Scientist: The surface this antibody Fv covers is a stretch of strands and adjoining loops on a DUF1416 domain-containing protein from Actinomycetes, with charged, polar and hydrophobic side chains mixed together.

The target sequence is: MITGRVVDSSGATVGGAFVRLLDSSDEFTAEVVASATGDFRFFAAPGAWKVRALSSAGNGDAVVTPSGAGLHEVDIKVA

The starting binder is: VH: QVQLQQSGAELVKPGASVKLSCKASGYTFIIFEIYWVKQRPGQGLEWIGEIYPGFGSTNFNEKFKSKATLTVDKSSSTAYMQLSSLTSEDSAVYYCTRGGRYDYWGQGTLVTVSA VL: DIQMTQSPASLSVSVGETVTITCRASENIGDFLAWYQQKQGKSPQLLVYAGSNLLDGVPSRFSGSGSGTQYSLKINSLQSEDFGSYYCQHRLKLPYTFGGGTKLEIK

Modelled complex:
Amino acid sequence: MITGRVVDSSGATVGGAFVRLLDSSDEFTAEVVASATGDFRFFAAPGAWKVRALSSAGNGDAVVTPSGAGLHEVDIKVA
Amino acid sequence: QVQLQQSGAELVKPGASVKLSCKASGYTFIIFEIYWVKQRPGQGLEWIGEIYPGFGSTNFNEKFKSKATLTVDKSSSTAYMQLSSLTSEDSAVYYCTRGGRYDYWGQGTLVTVSA
Amino acid sequence: DIQMTQSPASLSVSVGETVTITCRASENIGDFLAWYQQKQGKSPQLLVYAGSNLLDGVPSRFSGSGSGTQYSLKINSLQSEDFGSYYCQHRLKLPYTFGGGTKLEIK
Repeated sequence: MITGRVVDSSGATVGGAFVRLLDSSDEFTAEVVASATGDFRFFAAPGAWKVRALSSAGNGDAVVTPSGAGLHEVDIKVA
Repeated sequence: QVQLQQSGAELVKPGASVKLSCKASGYTFIIFEIYWVKQRPGQGLEWIGEIYPGFGSTNFNEKFKSKATLTVDKSSSTAYMQLSSLTSEDSAVYYCTRGGRYDYWGQGTLVTVSA
Repeated sequence: DIQMTQSPASLSVSVGETVTITCRASENIGDFLAWYQQKQGKSPQLLVYAGSNLLDGVPSRFSGSGSGTQYSLKINSLQSEDFGSYYCQHRLKLPYTFGGGTKLEIK
């Protein structure tokens, strides 16, 4: 499982962002809306993934590469 | 068929501003980001920045943050880039491109800054 | 920002030869790498995505390889239509910077 928070440049959480799960080809595979506290999660196979946040506060992305089962954390900074 | 149609060539004076357009068709405009890329004559490609049309939210290469302003008009499916305080360093071809795997490019707009 | 170092800057080669162009990223880019071809007077065109996957319609004489920080584009049995400039680009995190380019000239 991939999980994390969307944060702004000050480190404050950003709620309501669209958060997209992209494979290494930038193929759009899933989208969720982050919680009021900026939390998101995806179920994803092992491999390289890009997580992209789109918000009125800005856009950002981060990469996570789950190697197996378990919790894989990644925060996304939007600017 | 996805197309990005860019505005025509610009000849402008130093210190002026110019606004370039990129009209998208063949897909749902608000879903994909639009990227902008600079290419000076005989030189390589520089990624300028992006805009997500859904929120109008942007990210920039720091080099271009004070030079470029990105906007969209959702009703016409058109993205715009305004370049300010033009110098000879801004003379280049500017491309718009759609994000995602297929990576569609406009034909480019030549900007020439000449005294 | 991630820096992309591309080499060589130019090559002069004959039709039928094999060419290899390399890109080094300043940090691990996890196969988030694309290769582009730009012919004179045209916009760039995507050839390879995710480090090694050819876009549909790209001739099989092109291949991408590598991982981590080191990536290569190989052209087997070069054809006259292959001359032009080639660029790598990482797509890991913003900004998505390009390599400096390789100009491929036919002897």

I use HC and LC for the binder's heavy and light chains, and number each chain sequentially, without an antibody numbering scheme. How should I read the results?

Colleague: The structures and binding changes are all computational predictions, not observations. Each variant is compared with the reference, meaning the best design up to that point.

Scientist: Would the HC I31Y variant hurt the binder's grip on the target?

Colleague: Yes, it is predicted to weaken binding. HC I31, in CDR-H1, hydrogen bonds to target R20 through its backbone, and tyrosine keeps that bond without adding a contact for its larger ring. Elsewhere, LC F32 loses its packing against target D23. The local contacts don't explain the decline, and the starting design remains the reference.

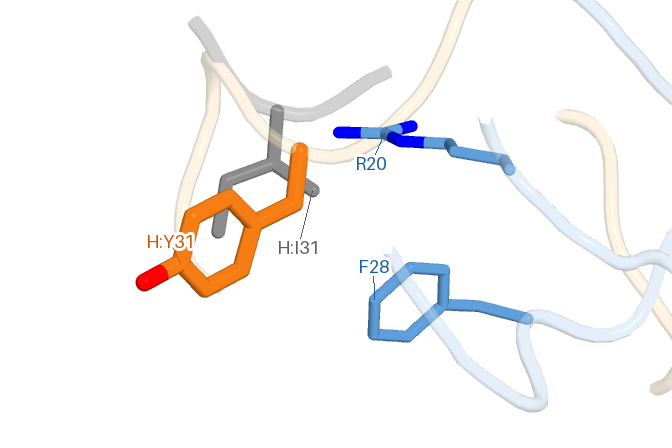
HC I31Y beside target R20 and F28, with the old side chain in gray, the new one in orange and target residues in blue. Each close-up shows one of several predicted models, with close polar atoms joined by dashes; the text goes by what most predictions agree on, which may be fewer bonds.

Scientist: Say whether HC I31R+Y52S raises binding.

Colleague: It doesn't; it lowers predicted binding. Arginine at HC 31 keeps the backbone bond to target R20 and adds a salt bridge to target E31. In CDR-H2, however, HC Y52 rests against target L54, whereas the small serine only grazes target L54 and N59. The backbone bond from HC S57 to target N59 also goes. Lost packing may outweigh the new charge pair, but the mutations' effects can't be separated.

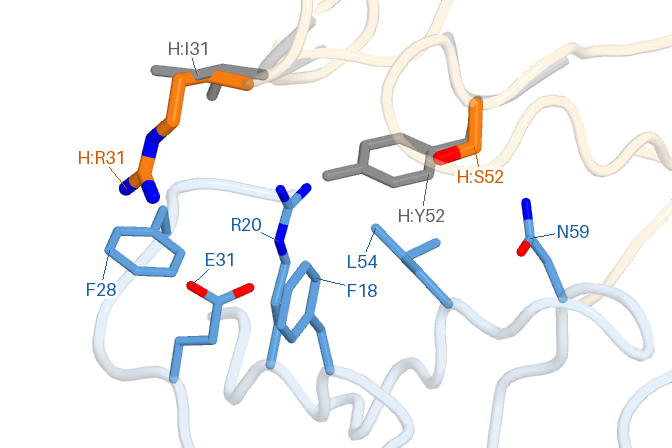
HC I31R+Y52S with target F18, R20, E31, L54 and N59.

Scientist: Does HC E33N strengthen how the binder holds onto the target?

Colleague: No, modelled binding gets weaker. HC E33, in CDR-H1, lies against target R52 and forms a salt bridge with it. Asparagine is shorter and neutral, so it plausibly makes a poorer partner for that arginine. The variant has no reliable predicted pose, which leaves its new contacts unknown.

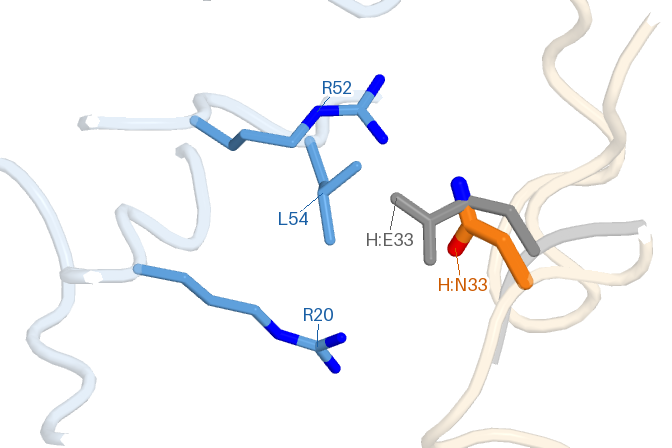
HC E33N with target R20, R52 and L54.

Scientist: Can you tell me whether HC Y52V damages the interface?

Colleague: Yes, binding is expected to suffer badly. Valine is hydrophobic, but it is short and branched, and probably cannot cover target L54 as the tyrosine ring does. That is an inference, because this complex is too uncertain to read contacts from. It does fit the earlier variant with serine here, which also lacks the ring.

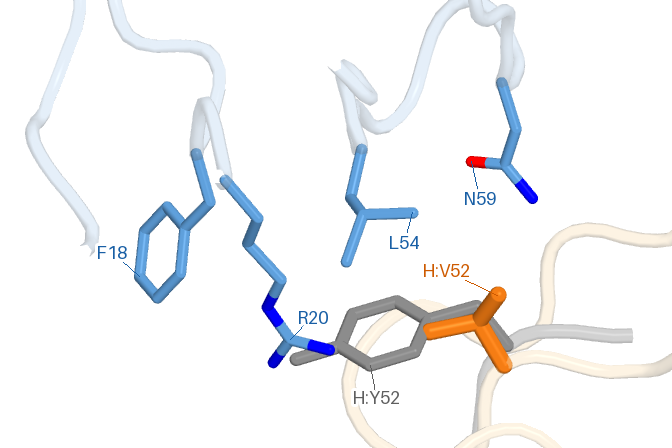
HC Y52V with target F18, R20, L54 and N59.

Scientist: Would LC L92W loosen the binder's grip?

Colleague: No, it is predicted to improve it. Leucine at this CDR-L3 position packs against target V63, while tryptophan reaches both V63 and target A48. The broad indole seems well suited to covering these small hydrophobic side chains. Other contacts appear too: LC K93 meets target V63, LC L94 meets target G60, and HC T58 forms a hydrogen bond with target N59, backbone to backbone. This variant becomes the reference.

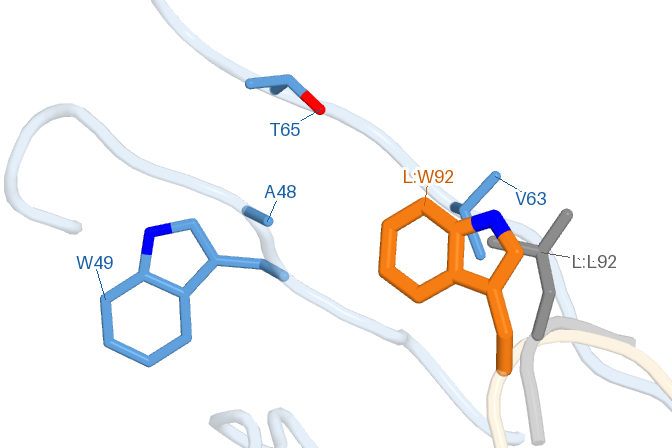
LC L92W with target A48, W49, V63 and T65.

Scientist: Tell me whether HC E33Q + LC K93E raises binding.

Colleague: It doesn't; computed binding falls sharply. In the current reference, HC E33 forms salt bridges with target R20 and R52, and LC K93, in CDR-L3, leans on target V63. Glutamine keeps roughly the glutamate's shape but removes its charge, while the LC mutation turns a positive side chain negative. No dependable pose emerges. A need for negative charge at HC 33 would agree with HC E33N, though either mutation could contribute here.

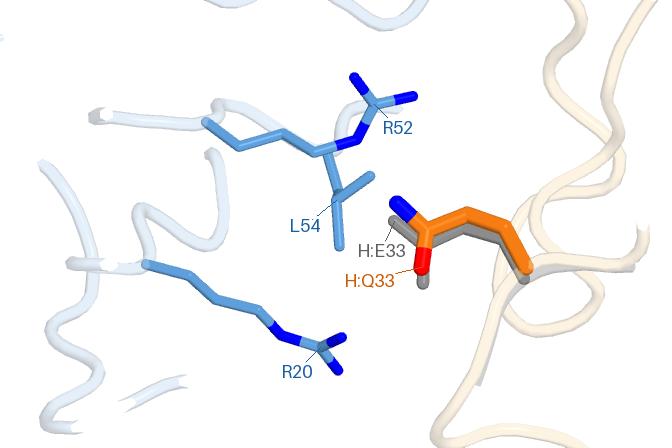
HC E33Q with target R20, R52 and L54.

Scientist: Does LC R91N strengthen the binder's hold?

Colleague: No, predicted binding gets weaker. LC R91, in CDR-L3, packs against target D26, forms a salt bridge with it, and bonds through its backbone to target K50. Asparagine keeps the packing and the backbone bond, and makes hydrogen bonds to target D26 and the backbone of target S24. But the salt bridge is gone, and LC K93 slips off target V63. Neutral hydrogen bonds seem not to replace a positive charge beside this aspartate, so the arginine stays.

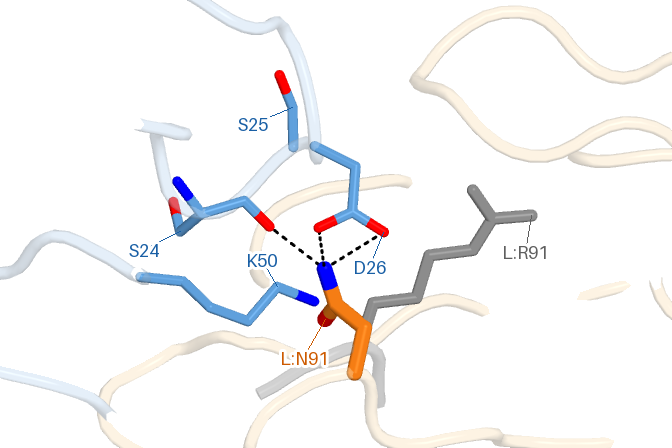
LC R91N with target S24, S25, D26 and K50.

Scientist: Would you be able to tell me whether HC Y35H damages the interface?

Colleague: Yes, binding likely suffers, according to the prediction. HC Y35, in CDR-H1, only brushes target D26, and histidine makes no lasting contact with the target. HC R101 gains a backbone bond to target E27, but HC E33 loses its salt bridge to target R20, and HC E50 and T58 lose their hydrogen bonds to target N59. The tyrosine may therefore matter mostly by holding its neighbours in position.

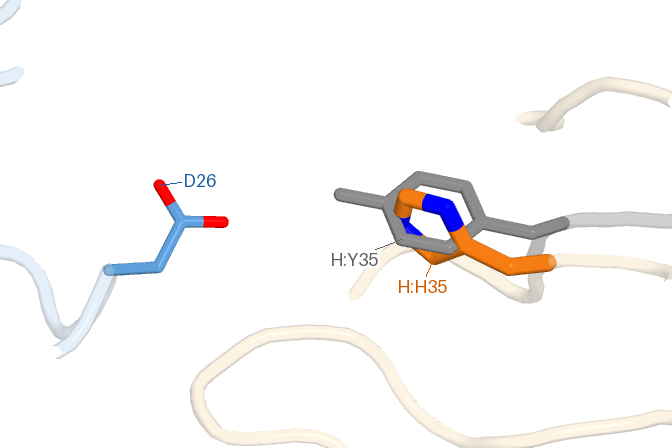
HC Y35H with target D26.

Scientist: Would the HC S57A variant hurt the binder's grip?

Colleague: Yes, it is predicted to weaken binding greatly. HC S57, in CDR-H2, sits against target G58 and hydrogen bonds to target N59 and the backbone of target S55. Alanine packs against target G58 and N59 and keeps the bond from its own backbone to N59, but the bonds made by the hydroxyl vanish.

Farther away, HC Y35 gains a hydrogen bond to target D26, while HC E33 loses its salt bridge to target R20, HC E50 its bond to target N59, and HC Y52 its packing with target F18. That small hydroxyl appears to anchor the loop against the target.

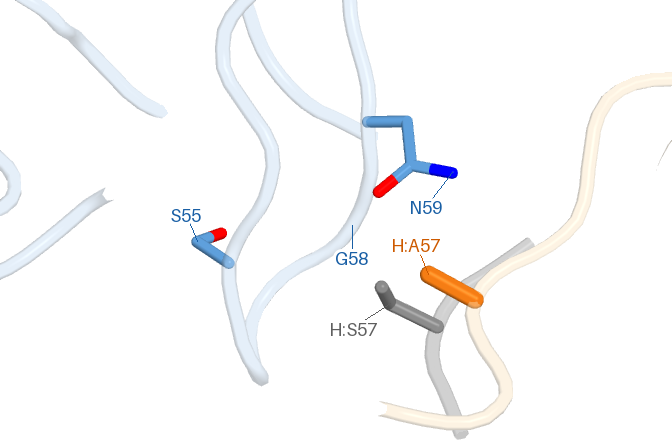
HC S57A with target S55, G58 and N59.

Scientist: Say whether HC F55T+R101L raises binding.

Colleague: It doesn't; modelled binding is far lower. HC F55, in CDR-H2, nestles against target F18, L54, S55 and S56. HC R101, in CDR-H3, lies along target S25 and E27 and forms a salt bridge with E27. The mutations remove both an aromatic ring and a positive charge, and the variant can't be placed on the target with confidence. Either loss could be costly, and I can't assign the blame.

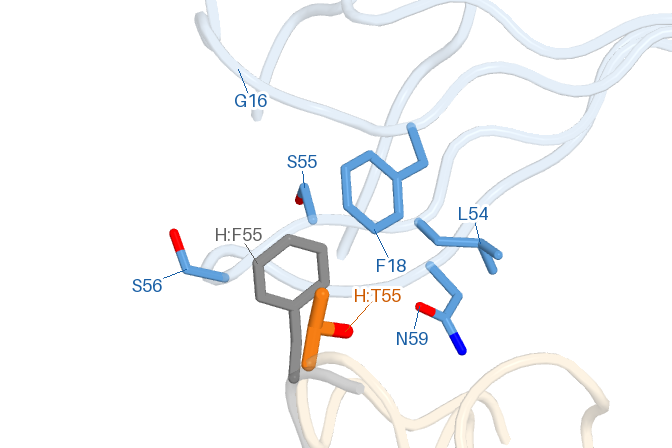
HC F55T, with the variant laid onto the earlier design's pose, beside target F18, L54, S55 and S56.

Scientist: Does HC G100Y+Y102R strengthen how the binder holds on?

Colleague: Yes, it strengthens predicted binding. Both positions are in CDR-H3. Glycine at HC 100 hardly reaches target D26, whereas tyrosine packs against target L22 and F28 and hydrogen bonds to target R20. A ring with a polar tip seems to suit this hydrophobic patch bordered by an arginine. HC R101 also gains a bond between its backbone and that of target D26.

HC 102 has no persistent target contact as either tyrosine or arginine. The contacts point to HC Y100, but an indirect effect of HC R102 remains possible. Both mutations join LC L92W in the reference.

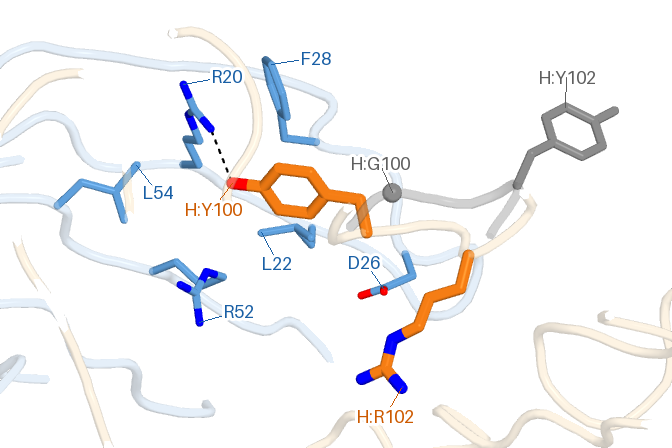
HC G100Y+Y102R with target R20, L22, D26 and F28.

Scientist: Can you tell me whether HC E50D + LC A50Y damages the interface?

Colleague: Yes, binding is expected to suffer. In CDR-H2, aspartate keeps HC E50's salt bridge to target R52 but loses the hydrogen bond to target N59, perhaps because it is shorter. In CDR-L2, tyrosine keeps LC A50's contact with target S24 and extends to target A48.

New packing also joins HC Y100 to target R20 and LC F32 to target V63. Against that, HC E33 loses its salt bridge to target R20, HC T58 its backbone bond to target N59, and HC R101 its packing with target E27. The added packing apparently doesn't repay the losses, though neither mutation is isolated. Neither is kept.

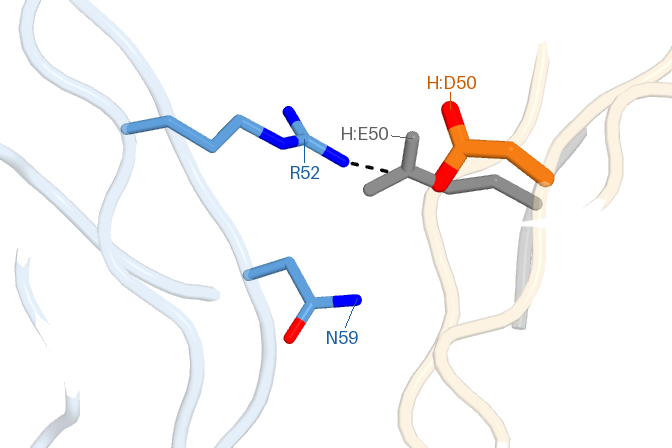
HC E50D with target R52 and N59.

Scientist: Would HC Y100S + LC F32G hurt the binder's grip?

Colleague: Yes, the prediction is much weaker binding. Serine lacks the ring that HC Y100 sets against target L22 and F28, and is probably too short to bond to target R20. Glycine removes the side chain of LC F32, in CDR-L1, which spreads across target L22, D23, S24, A48, W49 and K50. Losing so much aromatic surface is a plausible cause, but the resulting pose is uncertain, as is each mutation's share.

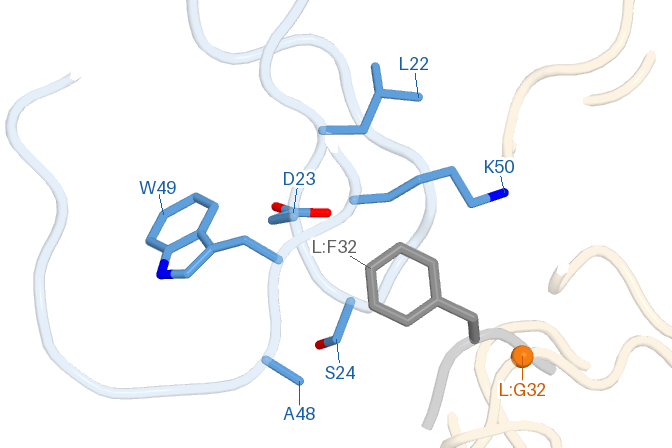
LC F32G with target L22, D23, S24, A48, W49 and K50.

Scientist: Tell me whether HC Y100I raises binding.

Colleague: It doesn't; it lowers computed binding. Isoleucine merely skims target D26, giving up the packing with target L22 and F28 and the hydrogen bond to target R20. The backbone bond between HC R101 and target D26 goes as well. Since HC R102 is still present, this variant supports a role for the tyrosine itself and suggests that hydrophobicity alone is not enough. The reference keeps HC Y100.

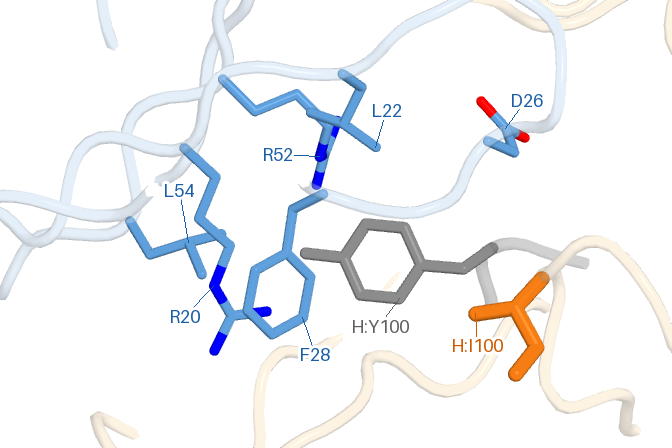
HC Y100I with target R20, L22, D26 and F28.

Scientist: Does LC K93Y strengthen the binder's hold on the target?

Colleague: Yes, it is predicted to strengthen binding. Lysine and tyrosine both rest against target V63 from this CDR-L3 position, so the contacts don't explain the gain. A rigid ring may fit against the valine better than a flexible, charged chain does, but that is conjecture. The mutation is carried into the reference.

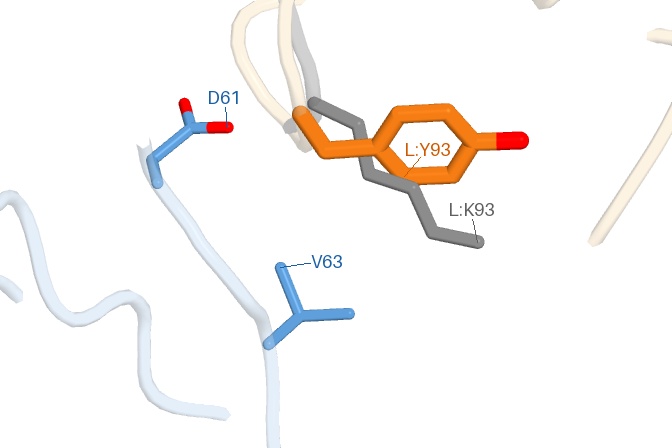
LC K93Y with target D61 and V63.

Scientist: Which design comes out best overall?

Colleague: The one carrying HC G100Y+Y102R and LC L92W+K93Y. Its predicted binding is far better than the starting design's, and its interface is modelled with confidence.

Its sequence is: VH: QVQLQQSGAELVKPGASVKLSCKASGYTFIIFEIYWVKQRPGQGLEWIGEIYPGFGSTNFNEKFKSKATLTVDKSSSTAYMQLSSLTSEDSAVYYCTRGYRRDYWGQGTLVTVSA VL: DIQMTQSPASLSVSVGETVTITCRASENIGDFLAWYQQKQGKSPQLLVYAGSNLLDGVPSRFSGSGSGTQYSLKINSLQSEDFGSYYCQHRWYLPYTFGGGTKLEIK

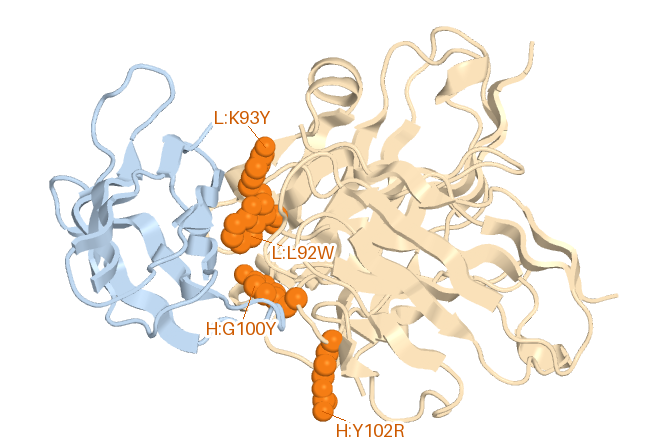
The whole final complex, with the target in pale blue, the binder in pale orange and side chains that differ from the start as orange spheres.

Scientist: What does this target want from a binder?

Colleague: The predictions favor aromatic side chains over its hydrophobic patches. HC Y52 and F55 cover target F18 and L54, and HC Y100 covers target L22 and F28 while bonding to R20. LC W92 and Y93 meet target V63, and LC F32 lies across target D23, S24 and A48 through K50.

Around those rings, they favor matched charges: glutamate at HC 33 for target R20 and R52, glutamate at HC 50 for target R52, and arginines at LC 91 and HC 101 for target D26 and E27, respectively. They also favor the serine hydroxyl at HC 57 and tyrosine at HC 35. The case for HC E50, F55 and R101 and LC F32 is less direct, since each changes only alongside another mutation.

They argue against shrinking the interface rings, neutralizing salt bridges, removing the HC S57 hydroxyl, or putting a branched aliphatic residue at HC 52 or 100. Extra bulk is not favored everywhere, as HC I31Y shows. The predicted gains come with rings placed against hydrophobic target side chains while the existing polar network stays intact.